# Side-chain swaps in a minibinder against a glutaredoxin family protein

The target was a glutaredoxin family protein from Ktedonobacteria, or possibly one domain of it.

Target sequence: MSDKVTFYTKAGCHLCDDARDMLDDIAAQKSFELTEIDIRKDLTLFEQYRYRIPVVVLNETIVAEGRIDYSDLANAFHI

The starting minibinder had 80 residues: SPEARREALRQLEVIKPQAQRIVAEIKRAGGSPEKLEKANRLLKMILEAEKLEHYFDTAQEFIQNVKDAFELLKKVAAAQ

Predicted complex (target, then binder):
């Protein structure tokens, strides 16, 4: 029932800021739990994601990454 | 901008020998195999960073990614 979103990001990432704004807009329309993870917190995350952020994971599935289009992201949330 | 790119690459060339010295000190101090393995992964990211510049929209984002790797390297060096 409750959607779970993990958002991989870091400071100084303008695409990440844009994606965060999109998630805020979606949150006004549909409830979900948000876990925001700064990839600089450990080496494995940094290696995996440093070229790919922002990465949006909805219910354990990556639904968007990089240069994210709002309509594609909203579609993944069924909005 | 070409000027921002030139400055970013200059900063990278300053960071490289600093990162090399940190790894050398981990080796001299007898750091664990795990610590050294992590340090060498981060050093490789820094030494090869220019190859991956094209993944970033701006020179500022590129050099910040290098600085993030360097900060992680310093944290690895400081860990028990």
């Amino acid at each position: 029932m409750s959607d779970k979103v993990t958002f991989y990001t870091k400071a100084g990432c303008h695409l990440c800021d844009d994606a965060r704004d999109m998630l805020d807009d979606i949150a006004a329309q549909k409830s979900f739990e948000l876990t925001e993870i700064d990839i600089r917190k450990d080496l494995t995350l940094f290696e995996q994601y440093r070229y790919r952020i922002p990465v949006v994971v909805l219910n354990e599935t990556i639904v968007a990454e990089g240069r994210i289009d709002y309509s594609d992201l909203a579609n993944a949330f069924h909005i | 901008s070409p000027e921002a790119r030139r400055e970013a690459l200059r900063q990278l060339e300053v960071i490289k020998p600093q990162a090399q010295r940190i790894v050398a000190e981990i080796k001299r101090a007898g750091g664990s195999p795990e610590k050294l393995e992590k340090a060498n992964r981060l050093l490789k990211m820094i030494l090869e960073a220019e190859k991956l510049e094209h993944y970033f929209d701006t020179a500022q984002e590129f050099i910040q990614n290098v600085k993030d790797a360097f900060e992680l390297l310093k944290k690895v060096a400081a860990a028990q």

The site combined hydrophobic and aromatic side chains, the target's L43, F46 and Y51, with polar H14, acidic E47 and basic K10, R40, R50 and R67. The binder met it with helices 2 and 3 and the loop between them. All structures and binding effects here were computed by a predictive model, not measured. Each trial was compared with the working design, the best one up to that point.

1. R41->K/L42->N/D57->S ranked far worse than the start. The binder's R41 and D57 had formed salt bridges with the target's E47 and R67, respectively, while L42 lay against target L43. The variant could not be placed reliably. Removing both an acid and a hydrophobic contact may have contributed, and the start remained the working design.

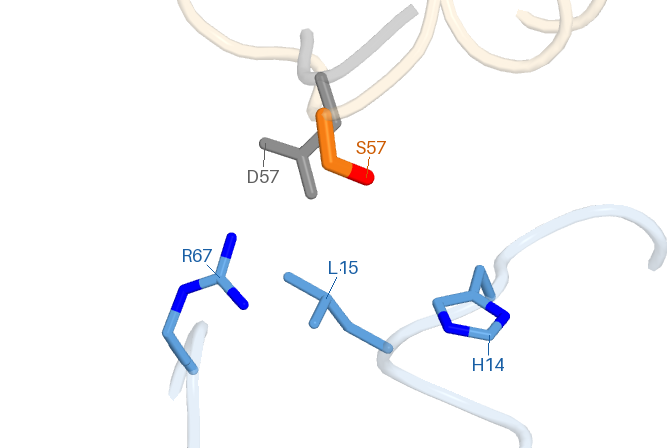
D57->S is shown near target H14, L15 and R67, with the old side chain gray, the new one orange and target residues blue. Dashes in these pictures mark polar contacts in a single prediction; the text counts only contacts that most of the models share.

2. Q64->M/D68->N was expected to hurt badly, and its binding position was uncertain. The binder's Q64 had only grazed target K10, whereas D68 had paired with target K10 and R40 and rested on F46. Asparagine has roughly aspartate's shape without its charge, so losing those salt bridges was a plausible cause.

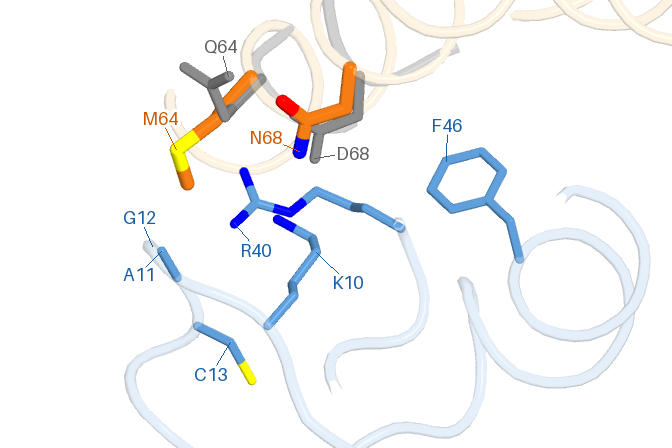
Q64->M/D68->N is overlaid on the earlier pose beside target K10, R40 and F46.

3. P17->R/Q18->E/L42->I outperformed the start in silico and became the working design. Binder positions 17 and 18, in helix 1, had no lasting target contact before or after, and I42 met target L43 as leucine had. The contacts did not explain the gain. Replacing proline may have steadied the helix, but that swap was never tested alone.

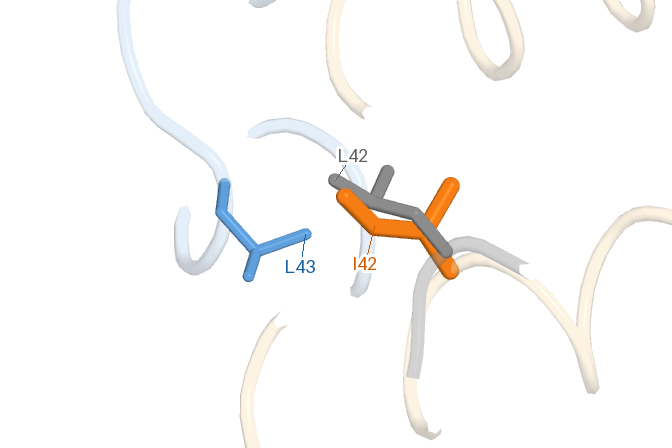
L42->I is shown beside target L43.

4. K38->V/N65->D/L72->F ranked about level with the working design and was not kept. The binder's F72 reached beyond target F46 to R40, D42 and L43, and D65 replaced a hydrogen bond to target R50's backbone with a salt bridge. However, binder positions 38 and 41 lost packing against L43, and M45 lost F46. Gains and losses may have cancelled.

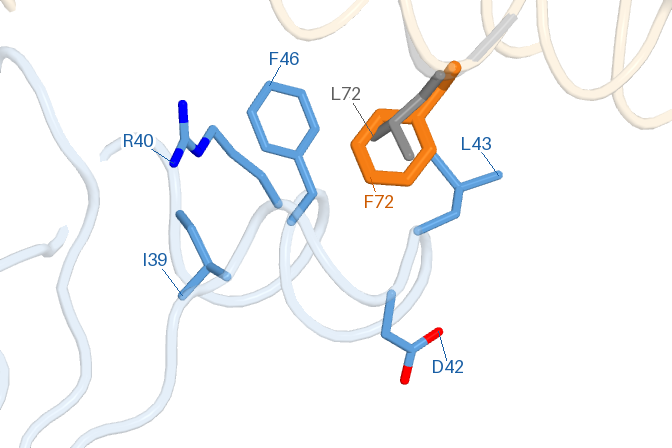
L72->F is shown among target R40, D42, L43 and F46.

5. D68->E/L72->Y was predicted to bind far worse. Both original helix 3 residues had touched target F46, with D68 also pairing with target K10. A longer acid and a bulky ring might have crowded this patch, though no dependable model of the new contacts emerged.

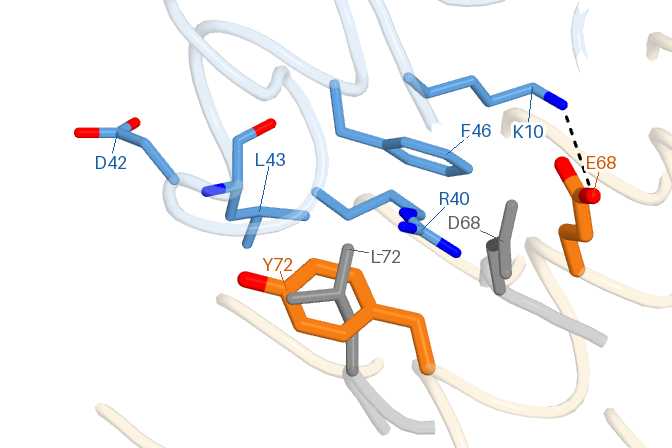
D68->E/L72->Y appears with target K10, R40, L43 and F46.

6. L52->M/E61->L/A69->W underperformed severely in silico, leaving the binder's placement unclear. Its L52 had rested on target Y51, E61 had hydrogen-bonded to target H14, and A69 had sat against target F46. Leucine's side chain cannot make those hydrogen bonds, and tryptophan may have been too large for alanine's space.

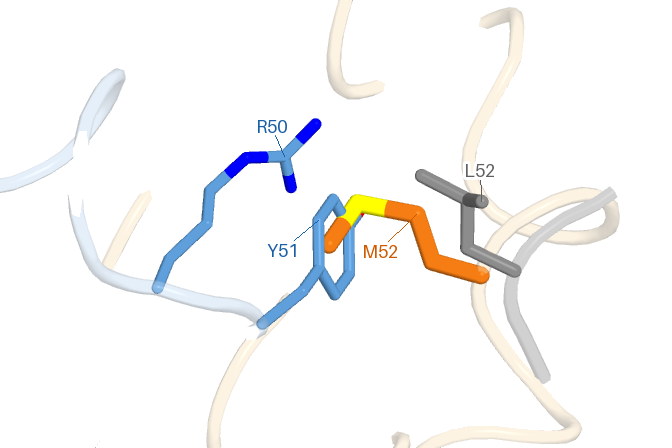
L52->M is superimposed on the earlier pose near target R50 and Y51.

7. K38->L/D68->F ranked far worse, with no trustworthy arrangement of the complex. Leucine could in principle have preserved the binder's contact from position 38 to target L43. The likelier problem was phenylalanine at 68, which added bulk and removed the acid that had paired with target K10.

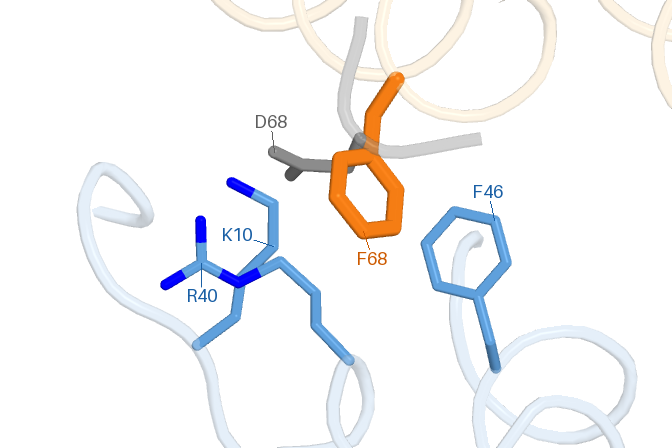
D68->F is drawn with target K10, R40 and F46.

8. R41->Q/L72->V was expected to hurt greatly. The binder's R41 had both lain along target L43 and formed a salt bridge with E47, which neutral glutamine could not reproduce. Valine at 72 may also have fallen short of target F46, but the new contacts were unresolved.

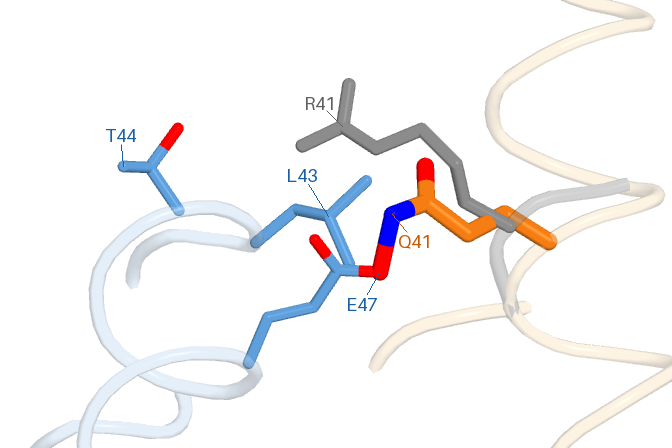
R41->Q is shown near target L43, T44 and E47.

9. R41->M/E61->R was predicted to bind much worse. The binder's M41 still lay against target L43 and E47, but without the salt bridge. R61 gave up the hydrogen bonds to target H14 and brought a positive charge near target R67, while binder D68 lost its packing against R40. Preserved packing at 41 apparently could not make up for poorer charge matching.

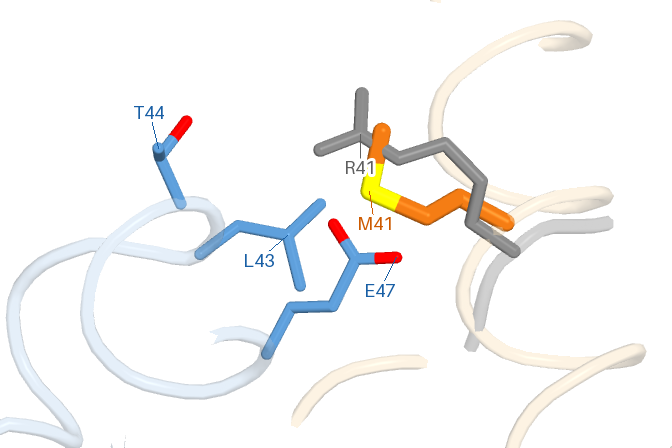
R41->M appears beside target L43, T44 and E47.

10. K38->Q/E61->A/D68->E ranked worse. The binder's Q38 still met target L43, and E68 formed salt bridges with both K10 and R40, so the longer acid could fit in this setting. A61, however, had no stable target contact. Losing the bonds to target H14 probably outweighed any benefit at 68.

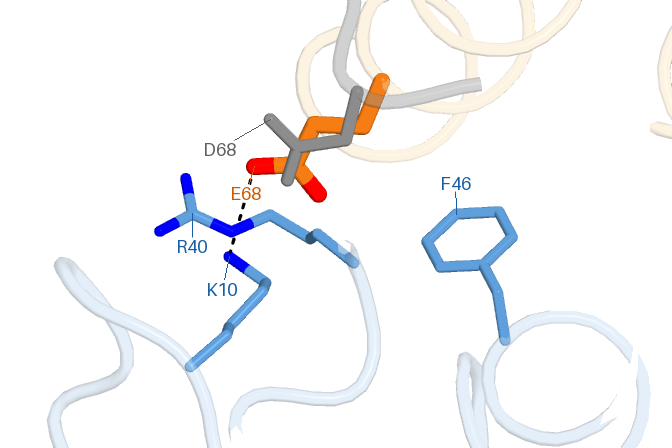
D68->E is shown with target K10, R40 and F46.

11. F56->M/E61->I underperformed in silico. Methionine kept the binder loop's contact with target Y51, although neighboring Y55 lost its own. I61 did not hold on to target H14, suggesting that hydrophobic bulk was a poor substitute for glutamate's hydrogen bonds.

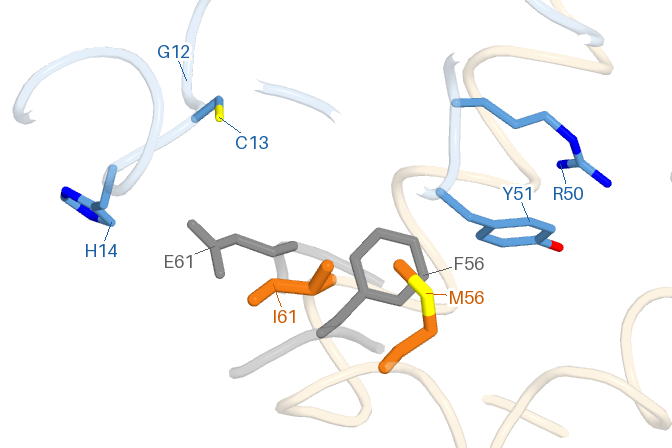
F56->M/E61->I is drawn near target H14, R50 and Y51.

12. K38->R/R41->E ranked far worse and gave no convincing binding position. Both original binder residues had leaned on target L43. Reversing the charge at 41 would have turned attraction to target E47 into repulsion, a likelier explanation than exchanging one basic residue for another at 38.

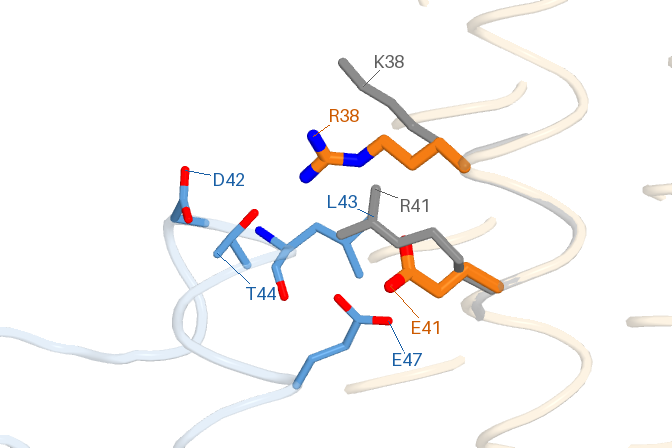
K38->R/R41->E is overlaid on the earlier pose beside target D42, L43 and E47.

13. E61->S/A69->N was expected to hurt severely. Serine can form hydrogen bonds but was probably too short to reach target H14 as glutamate had. Asparagine put a larger, polar group where the binder's alanine had met target F46. The modelled complex was too uncertain to confirm either idea.

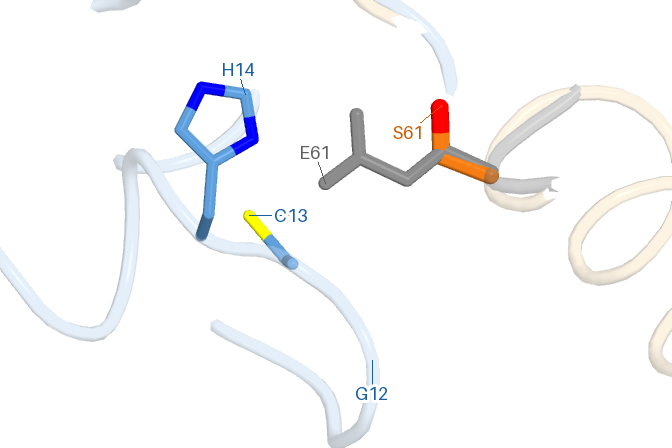
E61->S is placed on the earlier pose near target G12, C13 and H14.

14. F56->M/E61->D was predicted to bind worse. The binder's M56 again retained contact with target Y51, while D61 lost target H14 despite keeping the negative charge. Aspartate is one carbon shorter than glutamate, so reach seemed to matter, although a cost from M56 could not be excluded.

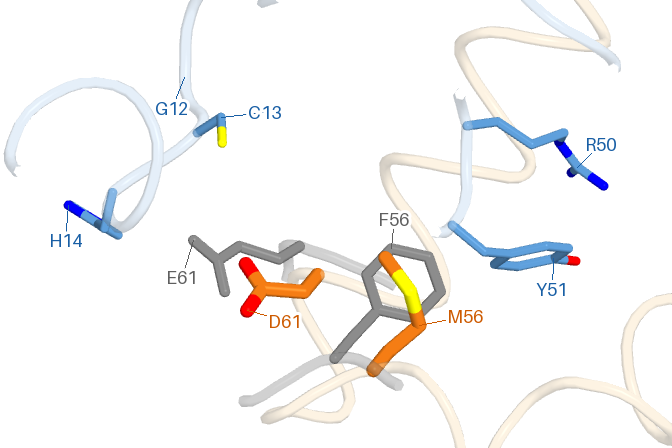
F56->M/E61->D appears with target H14, R50 and Y51.

15. M45->R/A69->V underperformed by a wide margin in silico and could not be positioned with confidence. The binder's M45 had nestled among target F46, E47 and R50, with A69 also against F46. Arginine may have been repelled by R50, and branched valine may have crowded the ring.

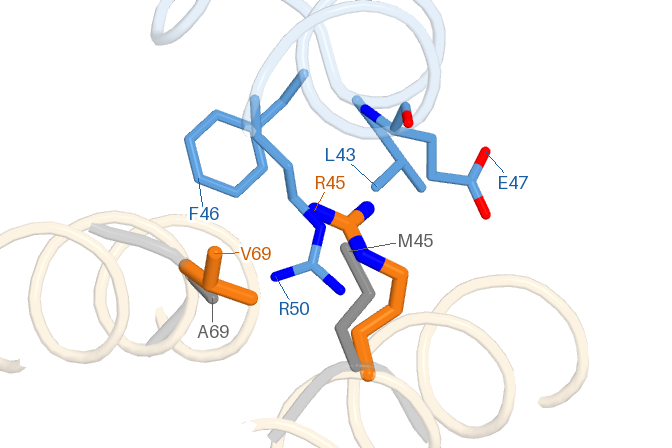
M45->R/A69->V is superimposed on the earlier pose near target F46, E47 and R50.

16. I42->A/F62->W ranked better, and both swaps entered the working design. The binder's A42 only brushed target L43, but L72 now packed against that residue, while A69 drew away from target F46. Neither side chain at binder position 62 made sustained target contact. The helices may have settled differently against each other, though neither swap could be credited alone.

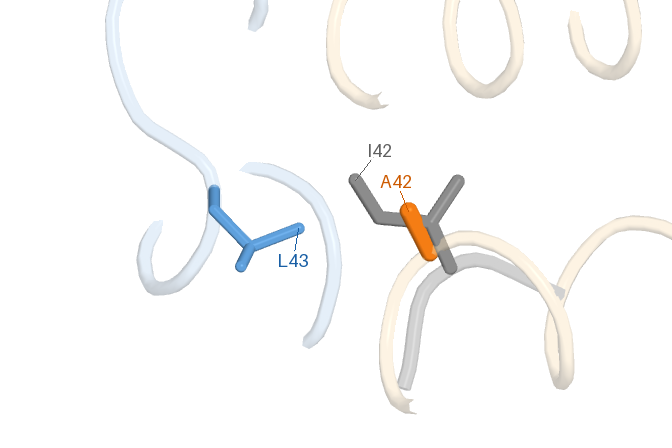
I42->A is shown next to target L43.

17. E13->N/L52->G was expected to help and was carried forward. Binder position 13 made no regular target contact in either form. Glycine gave up most of leucine's contact with target Y51, but binder F56 gained packing there and L72 reached target D42. Binder N65 lost a hydrogen bond to R50 while retaining one to its backbone. Removing leucine may have let the nearby loop sit closer, although the two swaps were not separated.

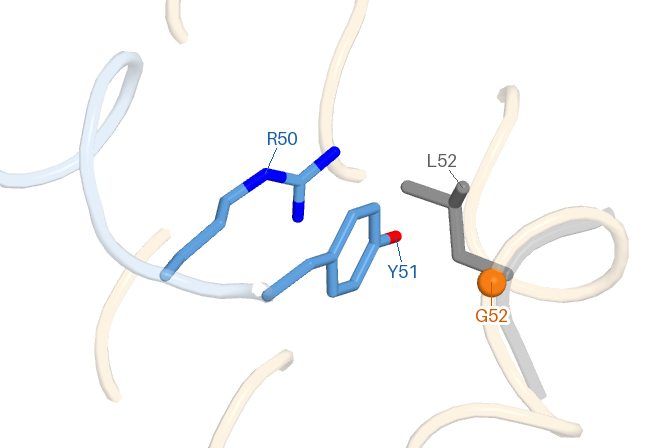
L52->G is drawn beside target R50 and Y51.

18. N65->Y/A69->L/L72->D ranked far worse, yielded no reliable placement and was dropped. The binder's N65 had bonded to target R50's backbone, A69 had skimmed F46, and L72 had covered D42, L43 and F46. Aspartate would have replaced that hydrophobic cover with an acid near target D42, while the two larger residues may have crowded the interface.

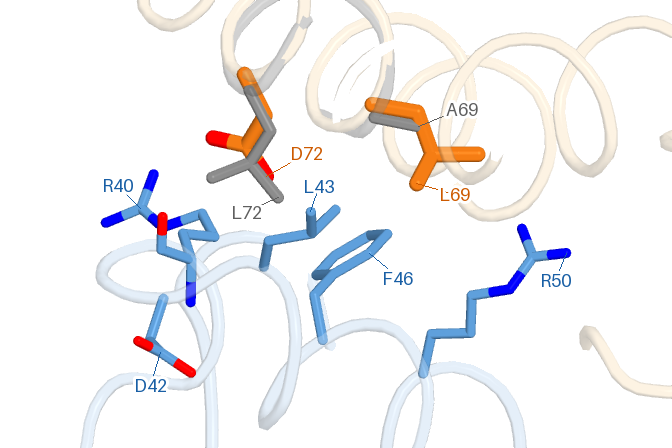
A69->L/L72->D is overlaid on the earlier pose near target D42, L43, F46 and R50.

The best design came from trial 17 and ranked far better than the start, with a confidently predicted interface. It carried E13->N/P17->R/Q18->E/L42->A/L52->G/F62->W.

Final sequence: SPEARREALRQLNVIKREAQRIVAEIKRAGGSPEKLEKANRALKMILEAEKGEHYFDTAQEWIQNVKDAFELLKKVAAAQ

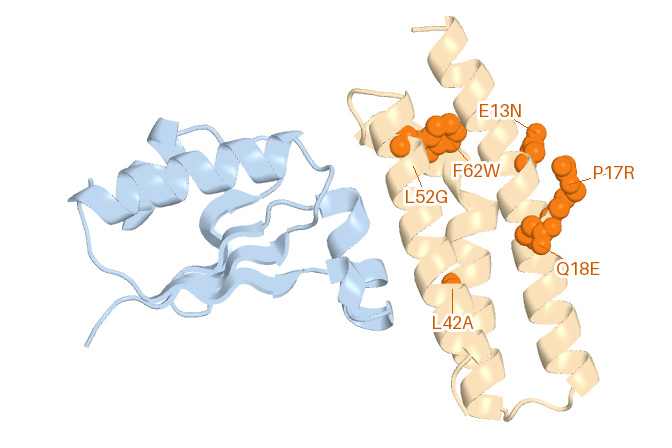
The final complex is shown with the target pale blue, the binder pale orange and side chains that differ from the start as orange spheres.

For this target, the predictions favored hydrophobic packing supported by matched polar groups. The binder's M45 and L72 covered target F46, its Y55 and F56 met target Y51, and its K38, R41 and L72 lay against target L43. The preferred polar set was arginine at 41 for target E47 and T44, aspartate at 57 for H14 and R67, a full-length glutamate at 61 for H14, and aspartate at 68 for K10, with N65 bonding to R50's backbone.

The predictions disfavored every combination that replaced the binder's R41, E61 or D68, enlarged A69, or put a charge at 45 or 72, although swaps always came in groups and individual blame remained an inference. The favored designs kept the main contact residues and combined smaller side chains at binder positions 42 and 52 with swaps away from the contact surface.